# Side-chain preferences at an antibody interface with a RidA family protein

The target is a RidA family protein from Spirosoma utsteinense: MSEFLFIWFQMTFIETPNAPVPGGHYSQAVVHNGLVYLSGILPITPAGEKLNDATVVQQTEQILANLDAILDEAGSQRDKVLKVSIFIADITAWSAVNQVYAQFFGDHRPARSVVPCSTLHYGFGIELEAVAAV

The starting antibody Fv has heavy (HC) and light (LC) chains, each numbered sequentially: VH: QVQLQESGPGLVKPSETLSLTCTVSGGSEFFEFDLLTWIRQSPGKGLEWIGHIFTNGNTGYNPSLKSRLTISIDTSKTQFSLKLSSVTAADTAIYYCVRIDVEDGEYIWGQGTMVTVSS VL: DIQMTQSPSSLSASVGDRVTITCQASQDIISQLNWYQQKPGKAPKLLIYDASFLHTGVPSRFSGSGSGTDFTFTISSLQPEDIATYFCQHLSSNTSAFGGGTKVEIK

Predicted structure:
């Protein structure tokens, strides 16, 4: 088996100091076969500050900043995001979240699911996960 | 142009049931995350949230009214309704219906209807 | 039960003055708070949602801030057409509550 074929089968585990250190048994993202699989992103700063008392807009802005940082480390960017899943603690906050989200992606329209849920970690209002191309 | 109109009796006797209907018109149908709301205001006083219903039938009721309150929806007629049983003079108010599109943040208010509870 | 305490209940100010109204929630509501303007004989009009988002078509002299339990509504330069009663409201999927309102008058 050639060295070229072996490289295509390897996984790359993404870690960047520009996004929060994982709080458990997971990576910020895993890259395999030209795809970036991101873990759920919480509104936590790279320094570890939890924004659970911040507005849902501020939480969304921090999540999207973390997304950008992880994508950059993975050799990707926001216009290569393929799928986004958004978990929201209270659906009545969605219009505010969506305005921030739509501005972030601009003309790029990834596949998307929005899932109302009851309780998120630490009492956050929002969590996001994504899949992107490299 | 979406419009909301409250309808029902303007005078209700004590101990009876207050019944109001909100009709939504202007070519708009209810969509999956519409939040359909009843709010009242006593003359010259503050606003009181009565309750709301999502188009999927899930409700939220003001705890002070919950034991006397039913909010329901009829999606085929683009209507939602309020029933408040065992009314007293304290239930005299202007009643508003409100449609909130949760996705885009659009709020549409009815004009309000005065309901008087009196013998 | 969530209760909203709004202050002051009334105020008088001159045209051009900065006006500040506060609202306190009985428990943490993050940013789920709206501000409304109501003129006599009319339904309330939404000005601000999610504590700080200006609703479409609302003049920029209106603003909101805060999170958690303490919220502030500001008119940066009071205009004659701003004479009204202002209300805060908490709204979630399960519940809602209004503040007692603030009547704003011109001196």
């Amino acid at each position: 088996m050639s060295e070229f074929l072996f490289i295509w089968f390897q996984m790359t585990f993404i870690e960047t100091p520009n996004a929060p250190v994982p709080g458990g048994h997971y990576s910020q993202a895993v890259v395999h076969n030209g795809l970036v699989y991101l873990s759920g992103i919480l509104p936590i700063t790279p320094a570890g500050e939890k924004l659970n008392d911040a507005t849902v807009v501020q939480q969304t802005e921090q999540i999207l900043a973390n997304l950008d940082a992880i994508l950059d480390e993975a050799g990707s960017q926001r216009d290569k995001v393929l799928k986004v899943s958004i978990f929201i603690a209270d659906i009545t906050a969605w219009s505010a979240v969506n305005q921030v989200y739509a501005q972030f992606f601009g003309d790029h329209r990834p596949a998307r699911s929005v899932v109302p849920c009851s309780t998120l970690h630490y009492g956050f209002g929002i969590e996001l996960e994504a899949v992107a191309a490299v | 142009q979406v419009q909301l109109q409250e309808s029902g009796p303007g005078l209700v006797k004590p101990s009876e049931t207050l019944s109001l209907t909100c009709t939504v018109s202007g070519g708009s149908e209810f969509f999956e995350f519409d939040l359909l709301t009843w709010i009242r205001q006593s003359p010259g006083k503050g606003l009181e949230w009565i309750g709301h219903i999502f188009t999927n039938g899930n409700t939220g009721y003001n705890p002070s009214l919950k034991s006397r309150l039913t909010i329901s929806i009829d999606t085929s007629k683009t209507q939602f309704s309020l029933k408040l049983s065992s009314v007293t003079a304290a239930d005299t108010a202007i009643y508003y219906c409100v449609r909130i599109d949760v996705e885009d943040g659009e709020y549409i208010w009815g004009q309000g209807t005065m309901v008087t509870v009196s013998s | 039960d969530i209760q909203m305490t709004q202050s002051p209940s009334s105020l008088s100010a001159s045209v051009g003055d900065r006006v500040t109204i506060t609202c306190q929630a009985s428990q943490d509501i993050i940013s789920q708070l709206n501000w409304y303007q109501q003129k006599p004989g009319k339904a309330p009009k939404l000005l601000i949602y999610d504590a700080s988002f200006l609703h479409t078509g609302v003049p920029s002299r209106f603003s909101g801030s805060g999170s958690g339990t303490d919220f502030t509504f500001t008119i940066s330069s009071l205009q004659p057409e701003d004479i009204a009663t202002y209300f805060c409201q908490h709204l979630s999927s399960n519940t809602s509550a209004f503040g007692g309102g603030t009547k704003v008058e011109i001196k």

All structures and effects described here come from computation, and none has been measured experimentally.

## The HC loops and neighboring LC positions

The first design, HC Phe33→His in CDR-H1, leaves predicted binding about the same. The phenylalanine only grazes target Ile91, so little is given up when histidine finds no steady partner. LC Ser31 also loses its hydrogen bond to the backbone of target Val56. The starting antibody remains the template, the design on which further swaps are made.

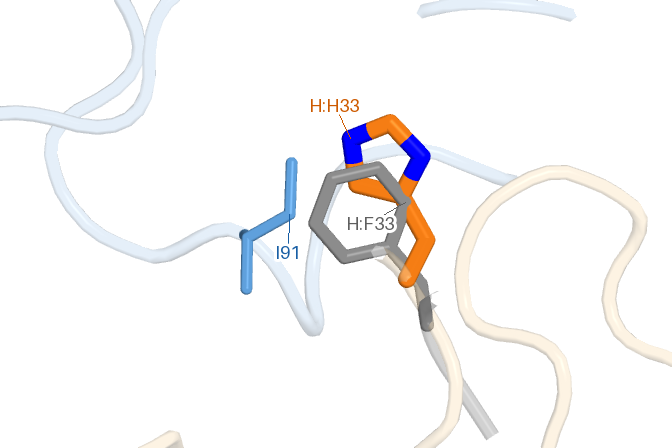
HC Phe33→His near target Ile91, with the old side chain gray, the new one orange and target residues blue. In every panel, a dashed line is a polar contact in that particular model; the description keeps to bonds found in a majority of the models.

HC Asp104→Gln + LC Asp50→Trp is computed to be strongly unfavorable. In the template, HC Asp104 in CDR-H3 brushes target Ser95, and LC Asp50 in CDR-L2 rests against target Ala96. After the swaps, the antibody cannot be placed reliably. Tryptophan may be too bulky against this helical surface, but neither swap is tested alone.

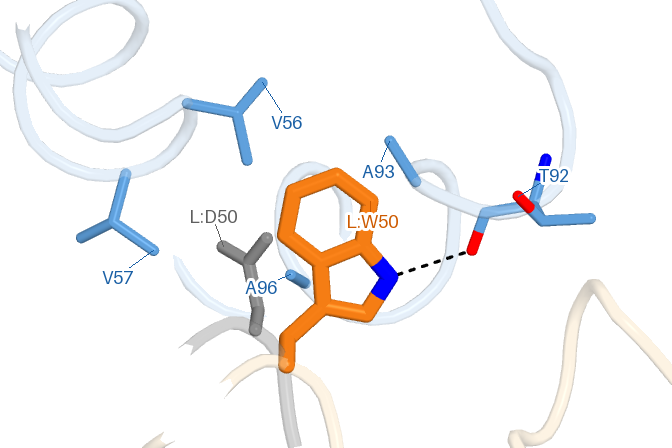
LC Asp50→Trp with target Val56, Val57, Thr92, Ala93 and Ala96.

With LC Ser92→Arg in CDR-L3, predicted binding is much weaker. The serine lies just within reach of target Asp90 and Thr92. Although arginine might be expected to pair with that aspartate, no dependable complex emerges, perhaps because the long side chain lacks room.

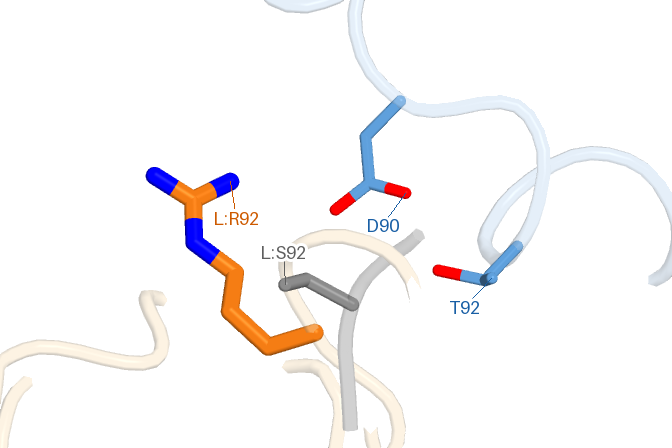
LC Ser92→Arg beside target Asp90 and Thr92.

HC Val102→Leu in CDR-H3 gives a much better predicted binder and becomes the template. Leucine keeps valine's packing against target Thr92 and the main-chain hydrogen bond with target Ser95. It also reaches target Ile91, and its backbone bonds to the Ser95 side chain. The longer hydrophobic group probably fills the space along this helix more completely.

Neighboring contacts shift too. HC Phe33 settles against target Trp94 and Val114, and HC Glu103 trades packing on that tryptophan for a hydrogen bond. LC Ser31 loses its bond to target Val56, and LC Gln32 its packing against target Asp90.

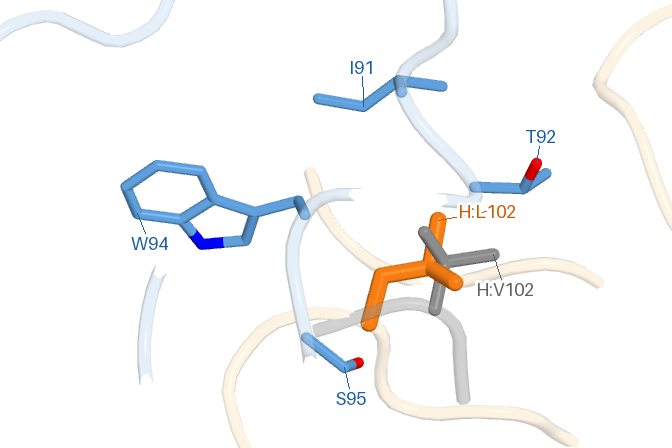
HC Val102→Leu with target Ile91, Thr92, Trp94 and Ser95.

## Around target Asp90 and the adjoining helix

LC Gln32→Arg in CDR-L1 is computed to be neutral and is not retained. Glutamine hydrogen-bonds to target Asp90, whereas arginine forms a salt bridge with it, hydrogen-bonds to target Thr92 and lies against target Thr92 and Ala93. These gains may be offset by the cost of desolvating a charge and by the loss of the HC Leu102 bond to the target Ser95 side chain.

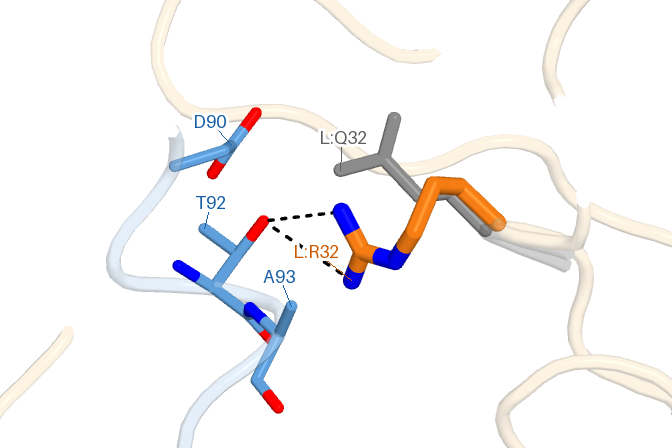
LC Gln32→Arg with target Asp90, Thr92 and Ala93.

Predicted binding is far weaker for HC Leu102→Gly + LC Ser92→Asp, and the binding geometry becomes uncertain. Glycine removes the side chain that covers target Ile91 and Thr92, while aspartate puts a negative charge where serine skims target Asp90. Either could be responsible.

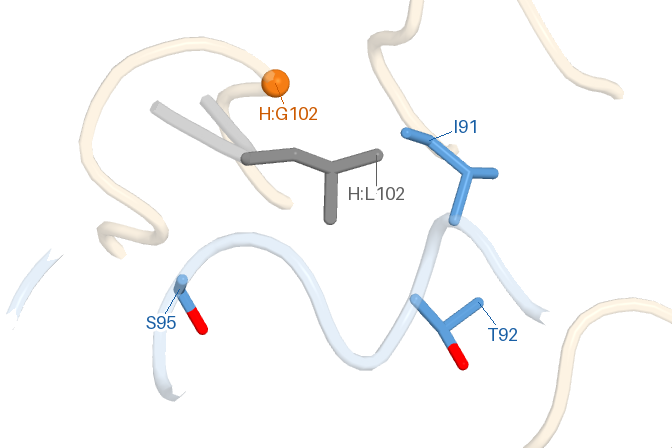
HC Leu102→Gly with target Ile91, Thr92 and Ser95.

HC Glu103→Gln in CDR-H3 yields a much poorer predicted binder. Glutamate hydrogen-bonds to target Trp94 and Asn98 and forms a salt bridge with target Arg112 on a nearby strand. Glutamine preserves only the bond from its backbone to Asn98. Because the two side chains are almost the same size, the loss points to a need for the charged carboxylate.

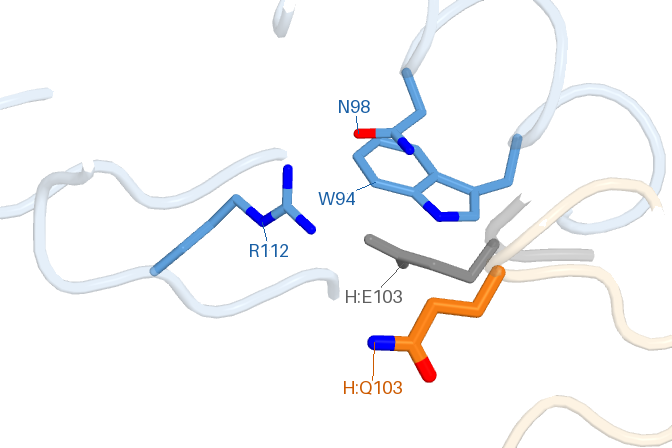
HC Glu103→Gln among target Trp94, Asn98 and Arg112.

LC Phe53→Tyr in CDR-L2 makes little difference to predicted binding, and the template stands. Phenylalanine spans target Val57, Ala96 and Gln99, while tyrosine keeps only Val57. The HC Leu102 bond to the target Ser95 side chain also disappears. The contacts alone do not explain why these losses are tolerated.

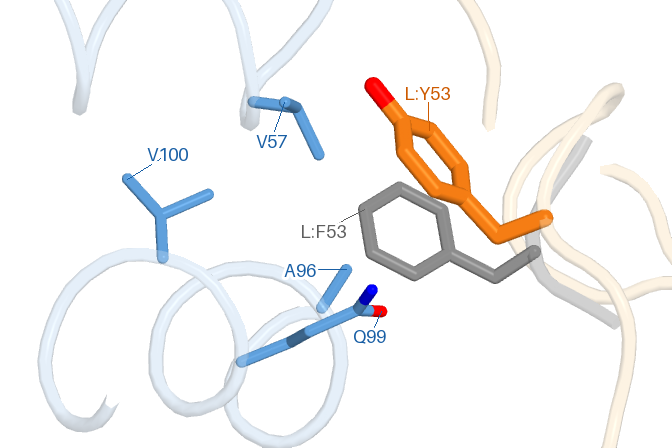
LC Phe53→Tyr with target Val57, Ala96, Gln99 and Val100.

## CDR-H1, CDR-L1 and the CDR3 loops

HC Phe31→Lys + LC Ile30→Lys is computed to be favorable, and both swaps enter the template. HC position 31 has no lasting target contact with either side chain. In CDR-L1, isoleucine only skirts target Ala54, Thr55 and Val56, whereas lysine lies against Asp53 in a target loop. HC Phe33 meanwhile exchanges target Trp94 for Pro116. A positive charge near the aspartate plausibly helps, although no salt bridge is modelled and the swaps' contributions cannot be separated.

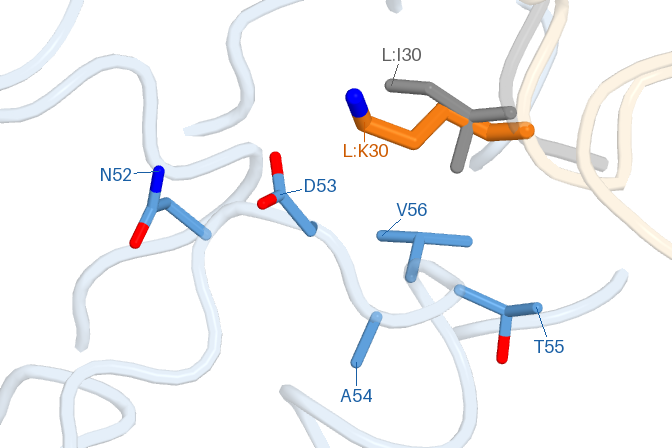
LC Ile30→Lys alongside target Asn52, Asp53, Ala54, Thr55 and Val56.

On this template, HC Phe33→His again gives a comparable predicted binder and is set aside. Phenylalanine now contacts target Ile91, Val114 and Pro116, and histidine retains Ile91 and Pro116. A smaller, more polar ring apparently covers this hydrophobic patch adequately.

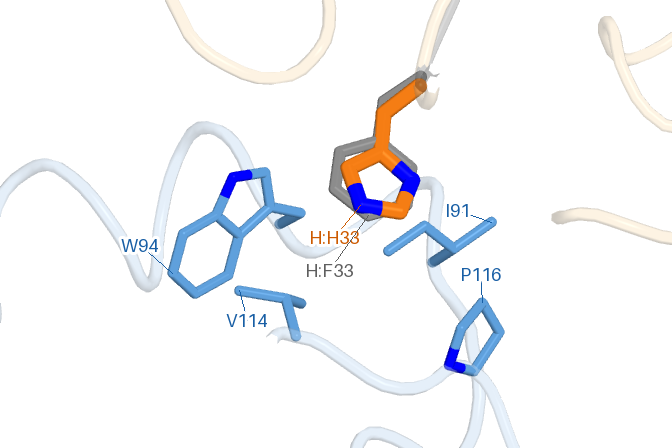
HC Phe33→His with target Ile91, Trp94, Val114 and Pro116.

In CDR-L3, LC Leu91→Phe + LC Ser93→Asp makes predicted binding much weaker. Leucine's packing against target Thr92 and the hydrogen bond from the serine's backbone to target Asp90 both give way to glancing contacts. HC Phe33 also leaves target Pro116. The ring's bulk, repulsion between the aspartates, or both may displace the loop.

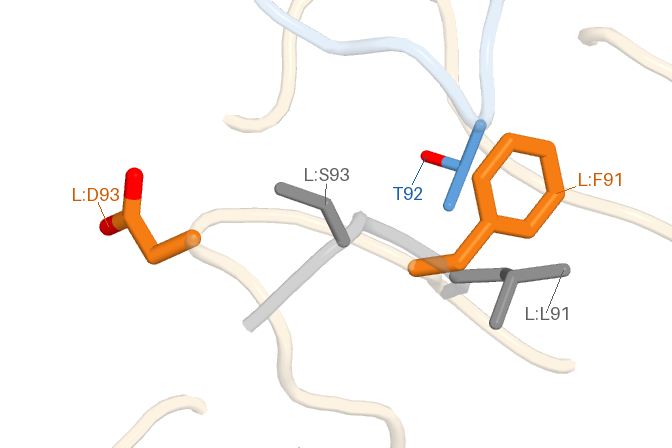
LC Leu91→Phe + LC Ser93→Asp near target Thr92, with the old binder superposed on the new pose.

HC Phe33→Leu + HC Leu102→Ser is a far poorer predicted binder, with no well-defined arrangement on the target. Both original side chains meet target Ile91, so the pair alters its hydrophobic surroundings from two sides. As with the earlier glycine, losing leucine at HC position 102 is a plausible cause, though neither design isolates it.

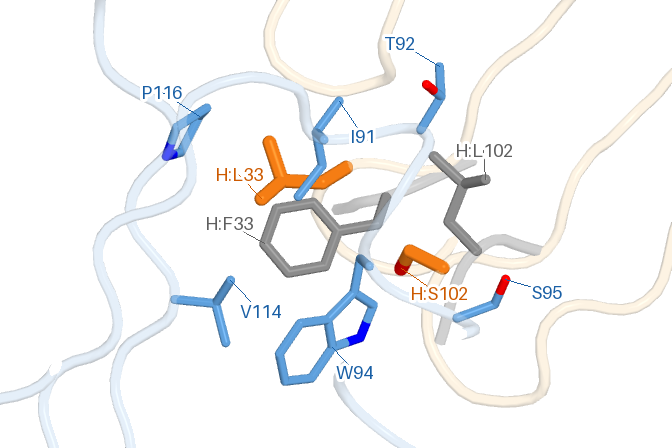
HC Phe33→Leu + HC Leu102→Ser with target Ile91, Thr92, Trp94, Ser95, Val114 and Pro116.

## Near target Ser95 and Val114

Predicted binding is essentially unchanged by HC Gly105→Arg in CDR-H3, which is not kept. Arginine leans on target Ser95, which glycine scarcely reaches. However, HC Leu102 loses its bond to the Ser95 main chain and LC Tyr49 parts from target Ala96, so gains and losses may cancel.

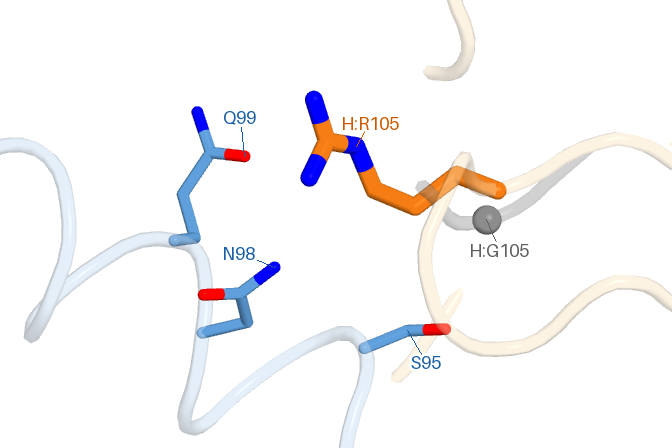
HC Gly105→Arg with target Ser95, Asn98 and Gln99.

The framework swap LC Tyr49→Ile is computed to be neutral, leaving the template as it is. Tyrosine contacts target Ser95 and Ala96 and hydrogen-bonds to target Gln99, while isoleucine touches only Ala96. LC Asp50 moves from target Ala96 to Thr55 and bonds to the target Val56 backbone, possibly compensating. HC Phe33 shifts from target Pro116 to Trp94, and HC Leu102 releases the target Ser95 side chain.

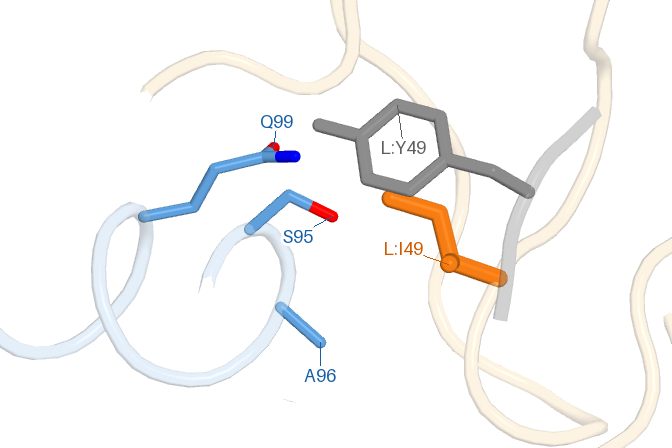
LC Tyr49→Ile beside target Ser95, Ala96 and Gln99.

HC Glu32→Leu in CDR-H1 produces a similar predicted binder and is not adopted. Glutamate makes only marginal contact with target Val114, and leucine makes none consistently, suggesting that this position lies outside the working interface.

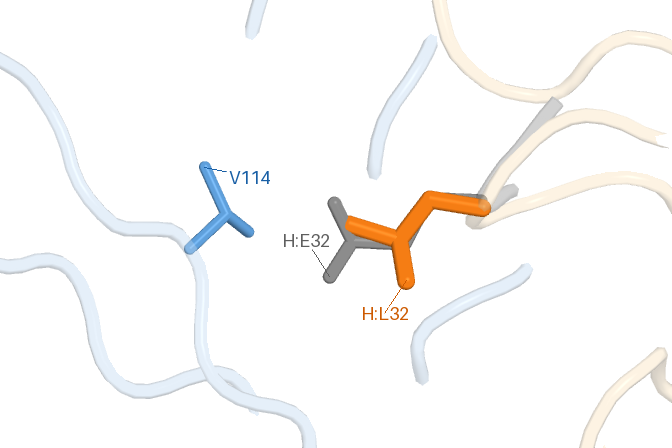
HC Glu32→Leu near target Val114.

With HC Gly105→Ala, predicted binding is stronger, and the swap joins the template. Alanine, like glycine, only grazes target Ser95, so the contacts do not account for the gain. A methyl group may restrain CDR-H3 without disturbing its neighbors as arginine does.

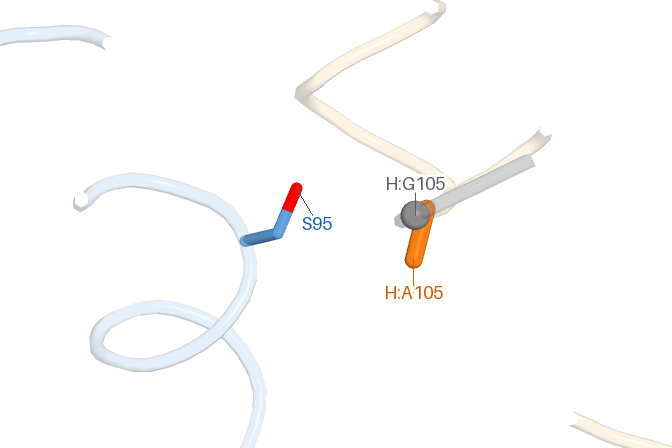
HC Gly105→Ala next to target Ser95.

HC Phe33→Leu alone leaves predicted binding about level and is not carried forward. Leucine keeps target Ile91 and picks up target Trp94 in place of Val114 and Pro116. This tolerance supports the inference that HC Leu102→Ser drives the loss in the earlier pair, although the templates differ.

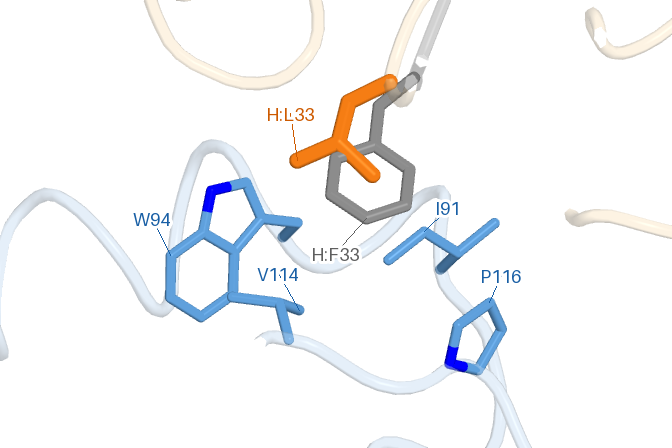
HC Phe33→Leu with target Ile91, Trp94, Val114 and Pro116.

## The interface as a whole

The best design carries HC Phe31→Lys + HC Val102→Leu + HC Gly105→Ala + LC Ile30→Lys. Its interface is modelled with confidence, and its predicted binding is much stronger than that of the starting antibody.

Its sequence is: VH: QVQLQESGPGLVKPSETLSLTCTVSGGSEFKEFDLLTWIRQSPGKGLEWIGHIFTNGNTGYNPSLKSRLTISIDTSKTQFSLKLSSVTAADTAIYYCVRIDLEDAEYIWGQGTMVTVSS VL: DIQMTQSPSSLSASVGDRVTITCQASQDIKSQLNWYQQKPGKAPKLLIYDASFLHTGVPSRFSGSGSGTDFTFTISSLQPEDIATYFCQHLSSNTSAFGGGTKVEIK

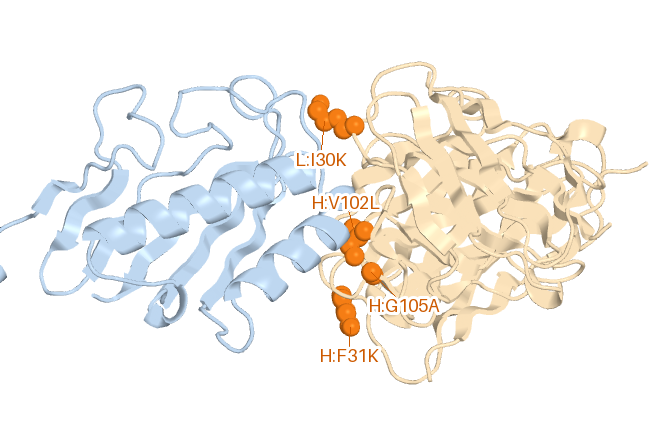
The final complex, with the target pale blue, the binder pale orange and side chains that differ from the start as orange spheres.

The predictions favor a binder anchored by CDR-H3. HC position 102 does best with a leucine-sized hydrophobic side chain over target Ile91 and Thr92, its backbone bonded to target Ser95. HC position 103 calls for a carboxylate facing target Trp94, Asn98 and Arg112, and alanine is preferred at HC position 105. HC Phe54 and Phe33 add cover around target Ile91, with histidine or leucine also acceptable at position 33.

In the LC, the predictions favor keeping Leu91, Ser92 and Ser93 near target Asp90 and Thr92. LC Lys30 beside target Asp53 is favored at least in combination with HC Lys31, while LC positions 32, 49 and 53 tolerate the alternatives tried without benefit.

The computed results argue most directly against neutralizing HC Glu103 or placing arginine at LC position 92. With less certainty, since the swaps are paired, they also discourage small or polar residues at HC position 102, bulky rings at LC positions 50 and 91, and acidic side chains near target Asp90.